Minibinder variants against acylphosphatase

The starting design is a 77-residue minibinder that sits on a vertebrate acylphosphatase mainly through its first and third helices. All structures and outcomes here come from computation, so each verdict reflects a predicted interface and not a measured affinity.

Target sequence: FVKTPPWRDAFCMETNDSKNRFTMSTARLHSVDYEIFGDVQGVFFRKYTEEQGRKLGVVGWVKNTPKGTVVGQVQGSPEKVAIMKNWLRNVGSPMSQIDEARFSNEKEVPSLEFTNF

Starting design: PLNLSAKTLETILIGISQSVRRMARRGKVDFLKENADSIMRVHYFLVKEYLIASGDKKHALEQLQDMIDFFKEVEAQ

Backbone model:
């Protein structure tokens, strides 16, 4: 006389909606490094970058460099990373002047390396 | 406090930063060295006013550190 194990119900919960929620971790994640050239320091570029990253739901970091550029990383879904790259190239902070945005190390990553922006 | 909006103070801080960076690009290093203390004092005061108006401690400190770093580079020249 074998009783039906209670763990059979836990297994079952992974077959449809639970599996879809668990497989959200299989969604593709992208990472890109960036360096932004122009009048981009002293114009609150980091503040607006962090704000935009939070609005989009991407994670990463942003810093000034001694040579006068802004550098960092962006990670998230491919669609959100693409939107963020466009913002970094074409928008930036309200009083910035972006001469060039360089992106490098574009790759798929298995998990986000940061918790927020 | 001055009772200016955070946005107005942000604009003023940007103006100061861009002005000193433009002076450095134009080779006005001696003027910047001679006036570093006065510029830093005014900038520091306005950063404090920005913190009061915005509550944004992180970015206030970043603005302060940026100007400190800028004048360290000027003094090294």
């Amino acid at each position: 006389f074998v009783k039906t194990p209670p763990w059979r119900d836990a297994f079952c919960m992974e077959t449809n909606d639970s599996k879809n929620r668990f497989t959200m971790s299989t969604a593709r994640l992208h990472s890109v490094d960036y360096e932004i050239f122009g009048d981009v320091q002293g114009v609150f570029f980091r503040k607006y970058t962090e704000e935009q990253g939070r609005k989009l739901g991407v994670v990463g970091w942003v810093k000034n460099t001694p040579k006068g550029t802004v550098v960092g990383q962006v990670q998230g879904s491919p669609e959100k990373v693409a939107i963020m790259k466009n913002w970094l190239r074409n928008v930036g902070s309200p009083m910035s002047q972006i001469d060039e945005a360089r992106f490098s190390n574009e790759k798929e990553v298995p998990s986000l390396e940061f918790t927020n922006f | 406090p001055l009772n200016l909006s955070a946005k107005t103070l942000e604009t003023i801080l940007i103006g100061i930063s861009q002005s000193v960076r433009r002076m450095a690009r134009r080779g006005k290093v001696d003027f910047l060295k001679e006036n570093a203390d006065s510029i830093m004092r005014v900038h520091y005061f306005l950063v404090k006013e920005y913190l009061i108006a915005s509550g944004d401690k992180k970015h206030a400190l970043e603005q302060l550190q940026d100007m400190i770093d800028f004048f360290k580079e000027v003094e090294a020249q």

Helix 1 lies along the target's Gln41 to Phe44 loop and also reaches target Asp39, Lys47, Tyr48 and Met95. Helix 3 faces target Arg46, Glu50 and Asn64, and all three helices touch target Phe44. Each round mutates the parent sequence, meaning the best design so far. Residues belong to the binder unless marked as the target's.

Round 1. In p.Lys28Gly/p.Glu62Ser/p.Gln63Ile/p.Lys72Asp, Glu62 gives up a salt bridge to target Arg46 and Gln63 is replaced beside target Phe44; neither lysine has a steady contact. Assuming the binder acquires these mutations, the complex is predicted to be far less stable. No reliable pose emerges. Losing the acid may contribute, but the four changes cannot be separated.

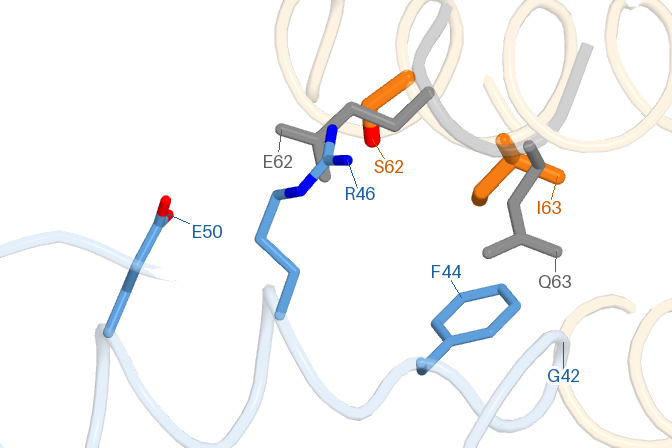
Close-up of p.Glu62Ser/p.Gln63Ile, with old side chains gray, new ones orange, and target Phe44, Arg46 and Glu50 blue. Dashes in these pictures mark polar contacts in a single prediction; some don't hold up in repeat predictions, and the text doesn't count them.

Round 2. The set p.Glu10Ile/p.Thr11Ser/p.Glu62Ile/p.Asp66Leu replaces three acids: Glu10 pairs with target Lys47, and Glu62 and Asp66 with target Arg46. Thr11 has no steady partner. Owing to these mutations, the modelled complex weakens greatly. Its pose is uncertain, plausibly because hydrocarbon side chains cannot balance the target's positive charges.

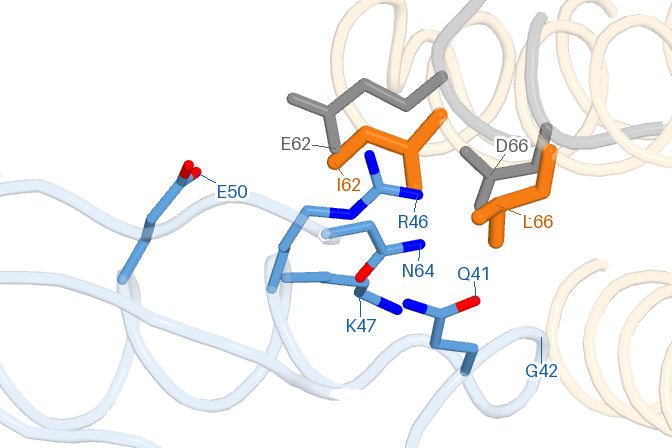
Overlay of p.Glu62Ile/p.Asp66Leu on the parent pose, with target Arg46, Lys47 and Asn64.

Round 3. The mutations p.Lys7Arg/p.Gln18Met/p.Arg21Leu/p.Glu62Arg alter residues touching target Tyr48, Val43, Gln41 and Arg46, respectively. Predicted binding strength is far lower than for the parent sequence. The pose shifts, and positions 21 and 66 lose their hydrogen bonds. Arg62 pairs with target Glu50 but lies near target Arg46, where repulsion may outweigh that gain.

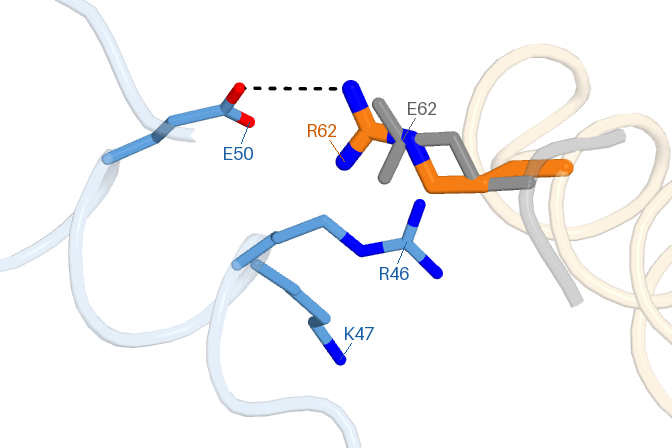
Close-up of p.Glu62Arg with target Arg46, Lys47 and Glu50.

Round 4. The mutation p.Gln63Glu changes an amide resting against target Phe44. Under this variant, interaction with the target is predicted to be favoured. Glu63 keeps that packing and adds a salt bridge to target Arg46, which probably explains the gain in this background. The mutation is carried forward.

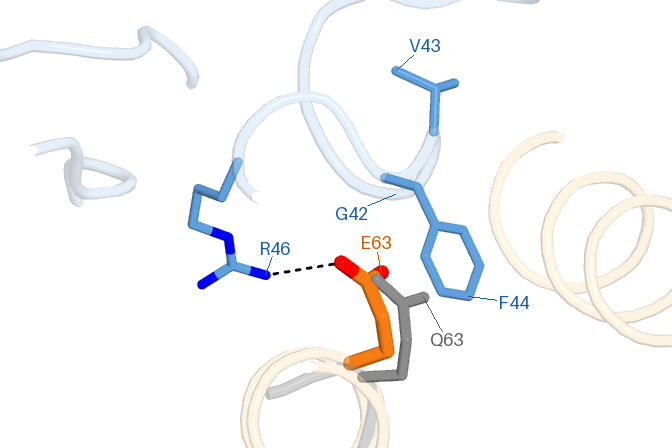
Close-up of p.Gln63Glu with target Phe44 and Arg46.

Round 5. Before p.Glu10Asp/p.Gln18Arg, Glu10 touches target Phe44, Lys47 and Tyr48, and Gln18 rests on target Val43. The pair is flagged for a large predicted affinity loss. Asp10 keeps the same partners, while Arg18 adds packing and a backbone hydrogen bond at target Met95. The contacts do not explain the drop.

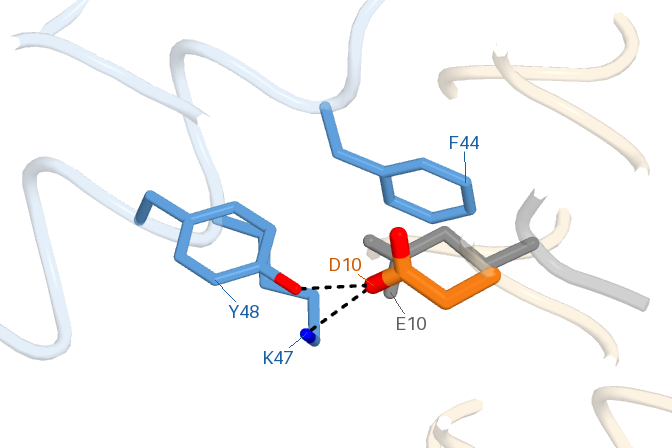
Close-up of p.Glu10Asp with target Phe44, Lys47 and Tyr48.

Round 6. The set p.Ser17Gln/p.Gln18Met/p.His59Asp/p.Asp66Trp changes two residues lying on target Gly42 and Val43, a histidine bonded to target Glu50, and an acid holding target Arg46 and Asn64. After these mutations, predicted affinity is lower. Gln17 gains a hydrogen bond to the loop backbone and Met18 moves to target Met95. However, Asp59 faces the like charge of target Glu50 and Trp66 loses both polar links, either of which could be costly.

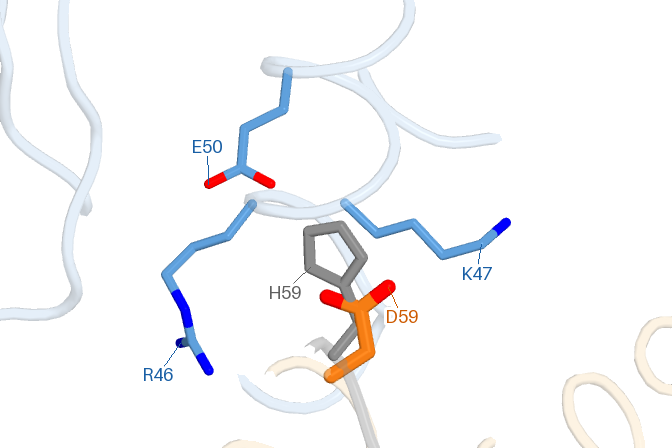
Close-up of p.His59Asp with target Lys47 and Glu50.

Round 7. The mutation p.Lys58His replaces a lysine salt-bridged to target Glu50. Assuming the binder acquires it, the complex is expected to be about as stable as before. His58 only grazes the acid, suggesting that this bridge contributes little. The parent sequence keeps Lys58.

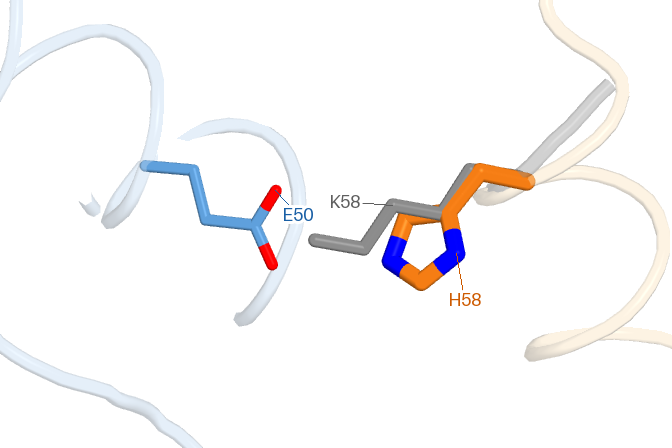
Close-up of p.Lys58His with target Glu50.

Round 8. The pair p.Glu62Gln/p.Asp66Glu alters two acids bridging to target Arg46, the second also bonded to target Asn64. Owing to these mutations, the modelled complex weakens. Glu66 keeps both links and adds one to the backbone of target Gly42, whereas Gln62 retains only packing. The lost charge at 62 is a likely cause, though the longer acid at 66 may also matter.

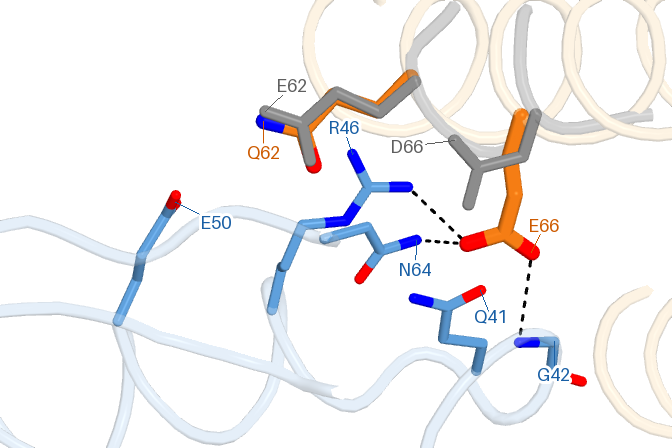
Close-up of p.Glu62Gln/p.Asp66Glu with target Gly42, Arg46 and Asn64.

Round 9. Of the residues changed by p.Ile14Ser/p.Glu34Lys/p.Arg41Met/p.Ile68Glu, only Ile14 has steady contacts, with target Val43, Phe44 and Met95. Computed binding strength is higher than for the parent sequence. Ser14 still meets target Val43 and Met95, Thr11 reaches target Met95, and Arg22 pairs with target Asp39. A smaller residue may let helix 1 settle better, although the other three mutations could contribute. All four are carried forward.

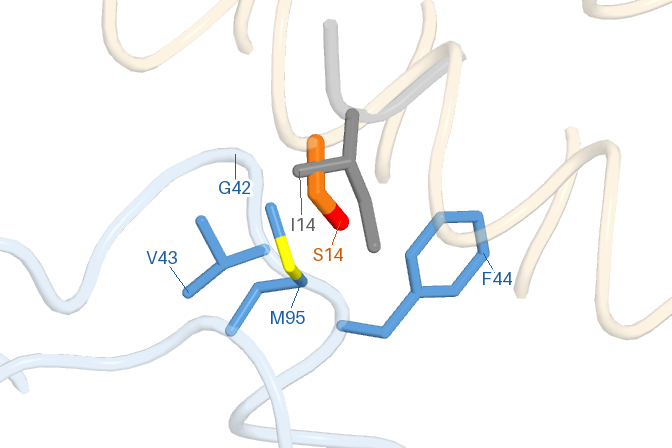
Close-up of p.Ile14Ser with target Val43, Phe44 and Met95.

Round 10. The set p.Glu10Asp/p.Arg21Ile/p.His59Phe/p.Glu63Arg changes partners of target Lys47, Gln41, Glu50 and Arg46, respectively. Under this variant, interaction is predicted to be strongly disfavoured. The binder cannot be placed with confidence. A positive charge beside target Arg46 is one possible cause among several.

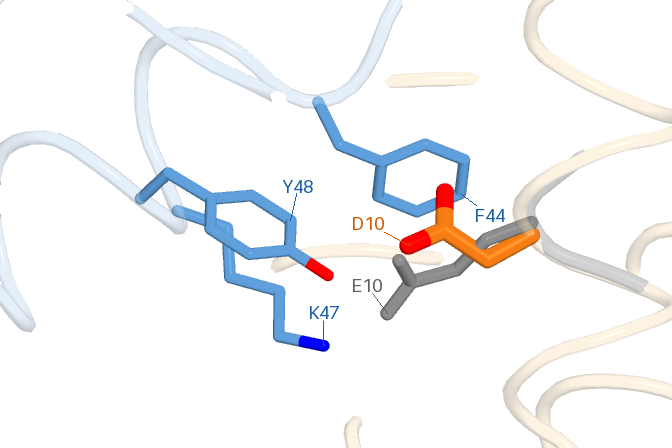
Overlay of p.Glu10Asp on the parent pose, with target Phe44, Lys47 and Tyr48.

Round 11. Before p.Ser14Glu/p.Arg21Lys/p.Arg25Lys/p.Glu63Ile, Ser14 meets target Val43 and Met95, the arginines touch target Gln41 and Asp39, and Glu63 pairs with target Arg46. The flag here is a large predicted affinity loss. There is no dependable pose to inspect, but an acid at 14 may suit its nonpolar neighbours poorly.

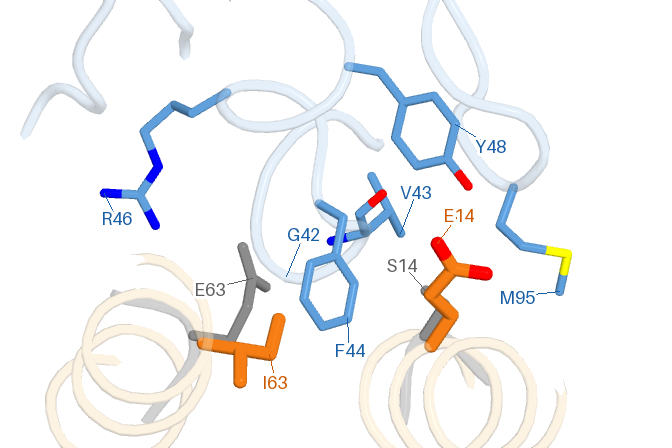
Close-up of p.Ser14Glu/p.Glu63Ile with target Val43, Arg46 and Met95.

Round 12. The pair p.Ser14Ile/p.Glu62Ser restores isoleucine beside target Val43 and Met95 and removes an acid paired with target Arg46. After these mutations, expected affinity is much lower. Ile14 regains target Phe44, while Ser62 holds target Arg46 only through its own backbone. Both the added bulk and the missing salt bridge may count.

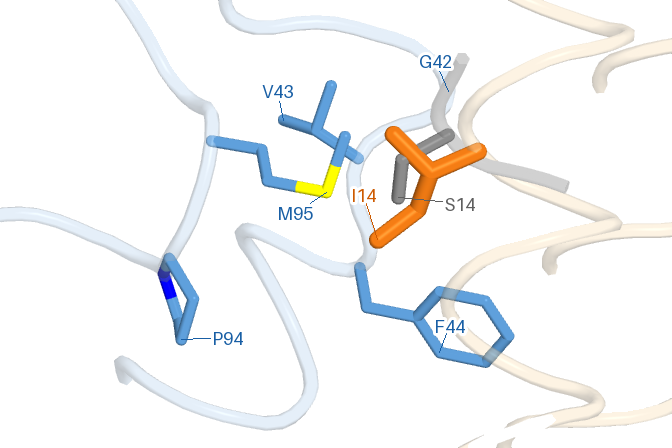
Close-up of p.Ser14Ile with target Val43, Phe44 and Met95.

Round 13. The reversion p.Glu63Gln changes a residue that lies against target Gly42 and Phe44 and bridges to target Arg46. Assuming the binder acquires it, predicted stability stays about the same. Gln63 keeps only the contact with target Phe44, so the charge that helps in round 4 appears dispensable in this background. The parent sequence retains Glu63.

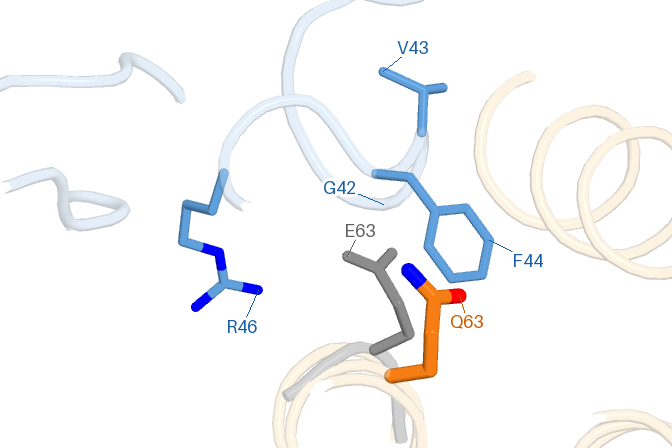
Close-up of p.Glu63Gln with target Gly42, Phe44 and Arg46.

Round 14. The mutation p.Ser14Tyr replaces the serine next to target Val43 and Met95. Owing to this one change, the modelled complex weakens sharply. No trustworthy pose results, and the ring probably needs more room than the site offers.

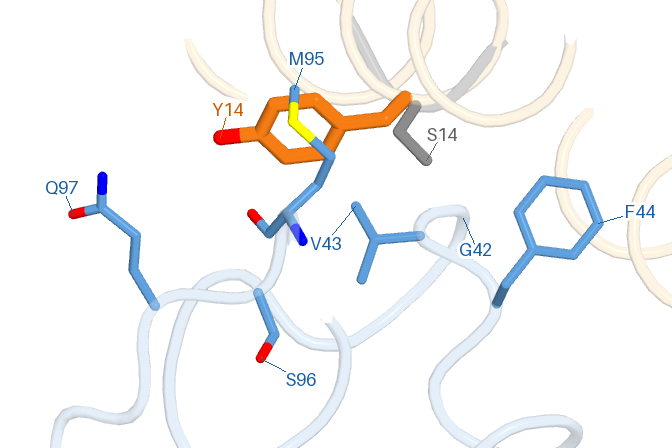
Overlay of p.Ser14Tyr on the parent pose, with target Val43, Phe44 and Met95.

Round 15. The set p.Glu10Phe/p.Ser17Met/p.Arg21Tyr/p.Glu63Ser alters partners of target Lys47, Gly42, Gln41 and Arg46, respectively. Predicted binding strength falls far below that of the parent sequence. The three new helix 1 side chains still pack, but positions 10 and 63 lose their salt bridges, as do Arg22 and Arg25. Packing and a new bridge from Asp56 to target Lys47 apparently fail to compensate.

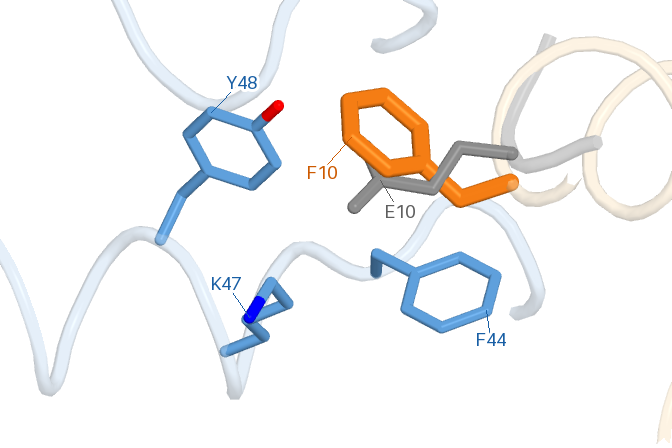
Close-up of p.Glu10Phe with target Phe44, Lys47 and Tyr48.

Round 16. Before p.Gln18Ile/p.Glu63Gln, Gln18 touches target Val43 and bonds to the backbone of target Met95, while Glu63 pairs with target Arg46. Under this variant, interaction is predicted to be favoured. Ile18 lies against target Asp39, Val43 and Met95, Gln63 bonds to the backbone of target Gly42, and Arg22 reaches target Gln97. Since p.Glu63Gln alone changes little, isoleucine's fit to a largely nonpolar patch probably drives the gain. Both mutations are carried forward.

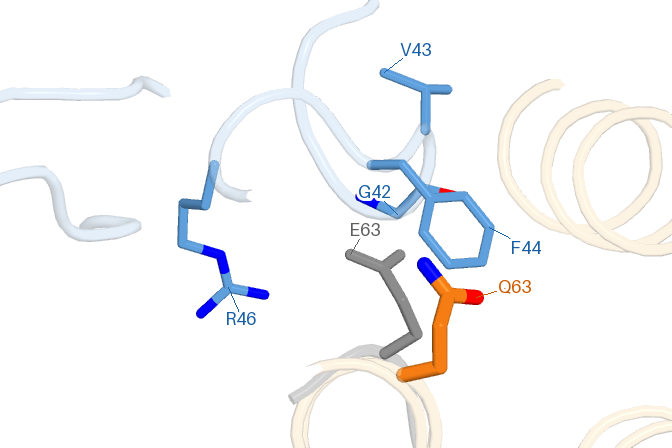
Close-up of p.Glu63Gln with target Gly42, Val43, Phe44 and Arg46.

Round 17. The set p.Arg21Met/p.Tyr50Asn/p.Gln63Asn/p.Asp66Leu replaces residues hydrogen-bonded to target Gln41, Lys47, Gly42 and Asn64, respectively. It is flagged for a large predicted affinity loss. The pose is unresolved, perhaps because several polar links, including the bridge from Asp66 to target Arg46, are disturbed together.

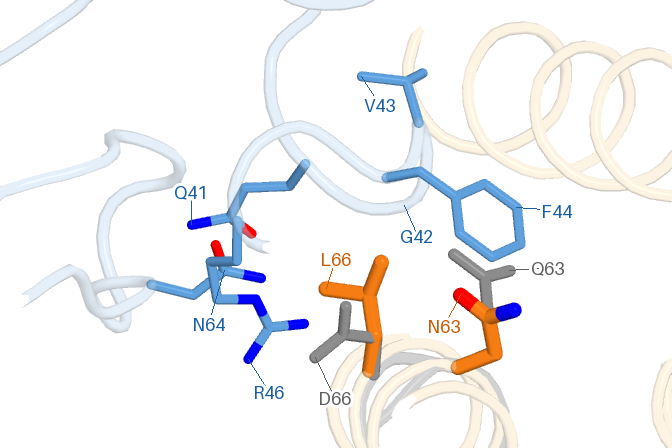
Overlay of p.Gln63Asn/p.Asp66Leu on the parent pose, with target Gly42, Arg46 and Asn64.

Round 18. The mutation p.Ser38Thr affects a helix 2 residue with no lasting target contact. After it, computed affinity is about the same. Thr38 also stays off the interface, which likely explains the result. The parent sequence keeps Ser38.

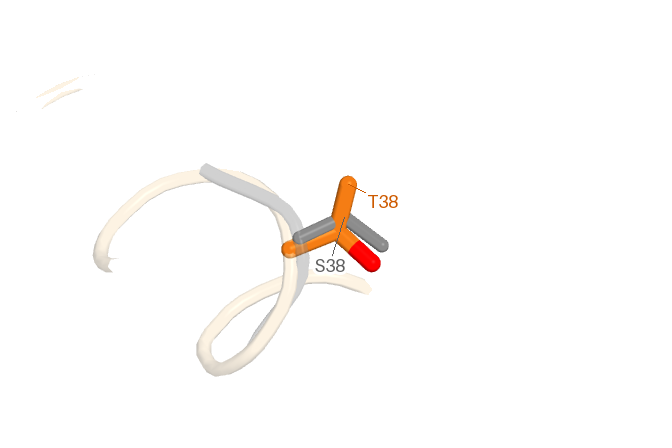
Close-up of p.Ser38Thr, with no target residue near enough to draw.

Round 19. The pair p.Arg21Ala/p.Arg25Asn replaces arginines that hydrogen-bond to target Gln41 and pair with target Asp39. Assuming the binder acquires both, the complex is predicted to be less stable. Neither replacement keeps a steady contact, and Ile18 leaves target Met95, suggesting that the long side chains anchor this end of helix 1.

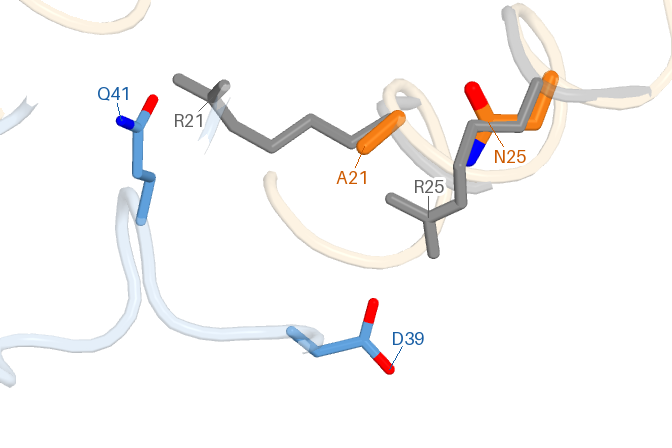
Close-up of p.Arg21Ala/p.Arg25Asn with target Asp39 and Gln41.

The best design overall comes from round 16. It has a confidently modelled interface and is predicted to bind far better than the start. It carries p.Ile14Ser/p.Gln18Ile/p.Glu34Lys/p.Arg41Met/p.Ile68Glu, with position 63 back at glutamine.

Final design: PLNLSAKTLETILSGISISVRRMARRGKVDFLKKNADSIMMVHYFLVKEYLIASGDKKHALEQLQDMEDFFKEVEAQ

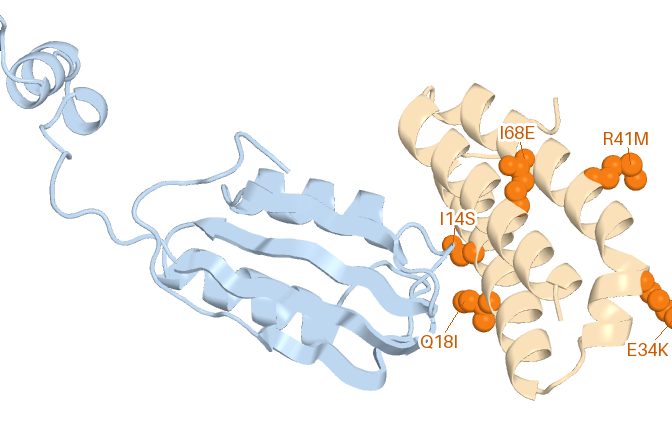
The whole final complex, with the target pale blue, the binder pale orange, and side chains that differ from the start as orange spheres.

The predictions favour a binder that fits closely around target Gly42, Val43, Phe44 and Met95 and matches the charges nearby. In the centre, that means a small residue at 14, a branched nonpolar one at 18, and Leu13, Tyr50, His59 and glutamine or glutamate at 63 around target Phe44. At the edges, they favour Glu10 for target Lys47 and Tyr48, Glu62 and Asp66 for target Arg46, and arginines at 21, 22 and 25 for target Gln41 and Asp39. These edge preferences rest on modelled contacts and combined mutations, so their individual weights are uncertain.

Histidine at 58 and threonine at 38 appear tolerated. The clearest thing to avoid is a bulky ring at 14. The predictions also argue against stripping the acids from around target Arg46, or placing like charges against target Arg46 or, from position 59, against target Glu50.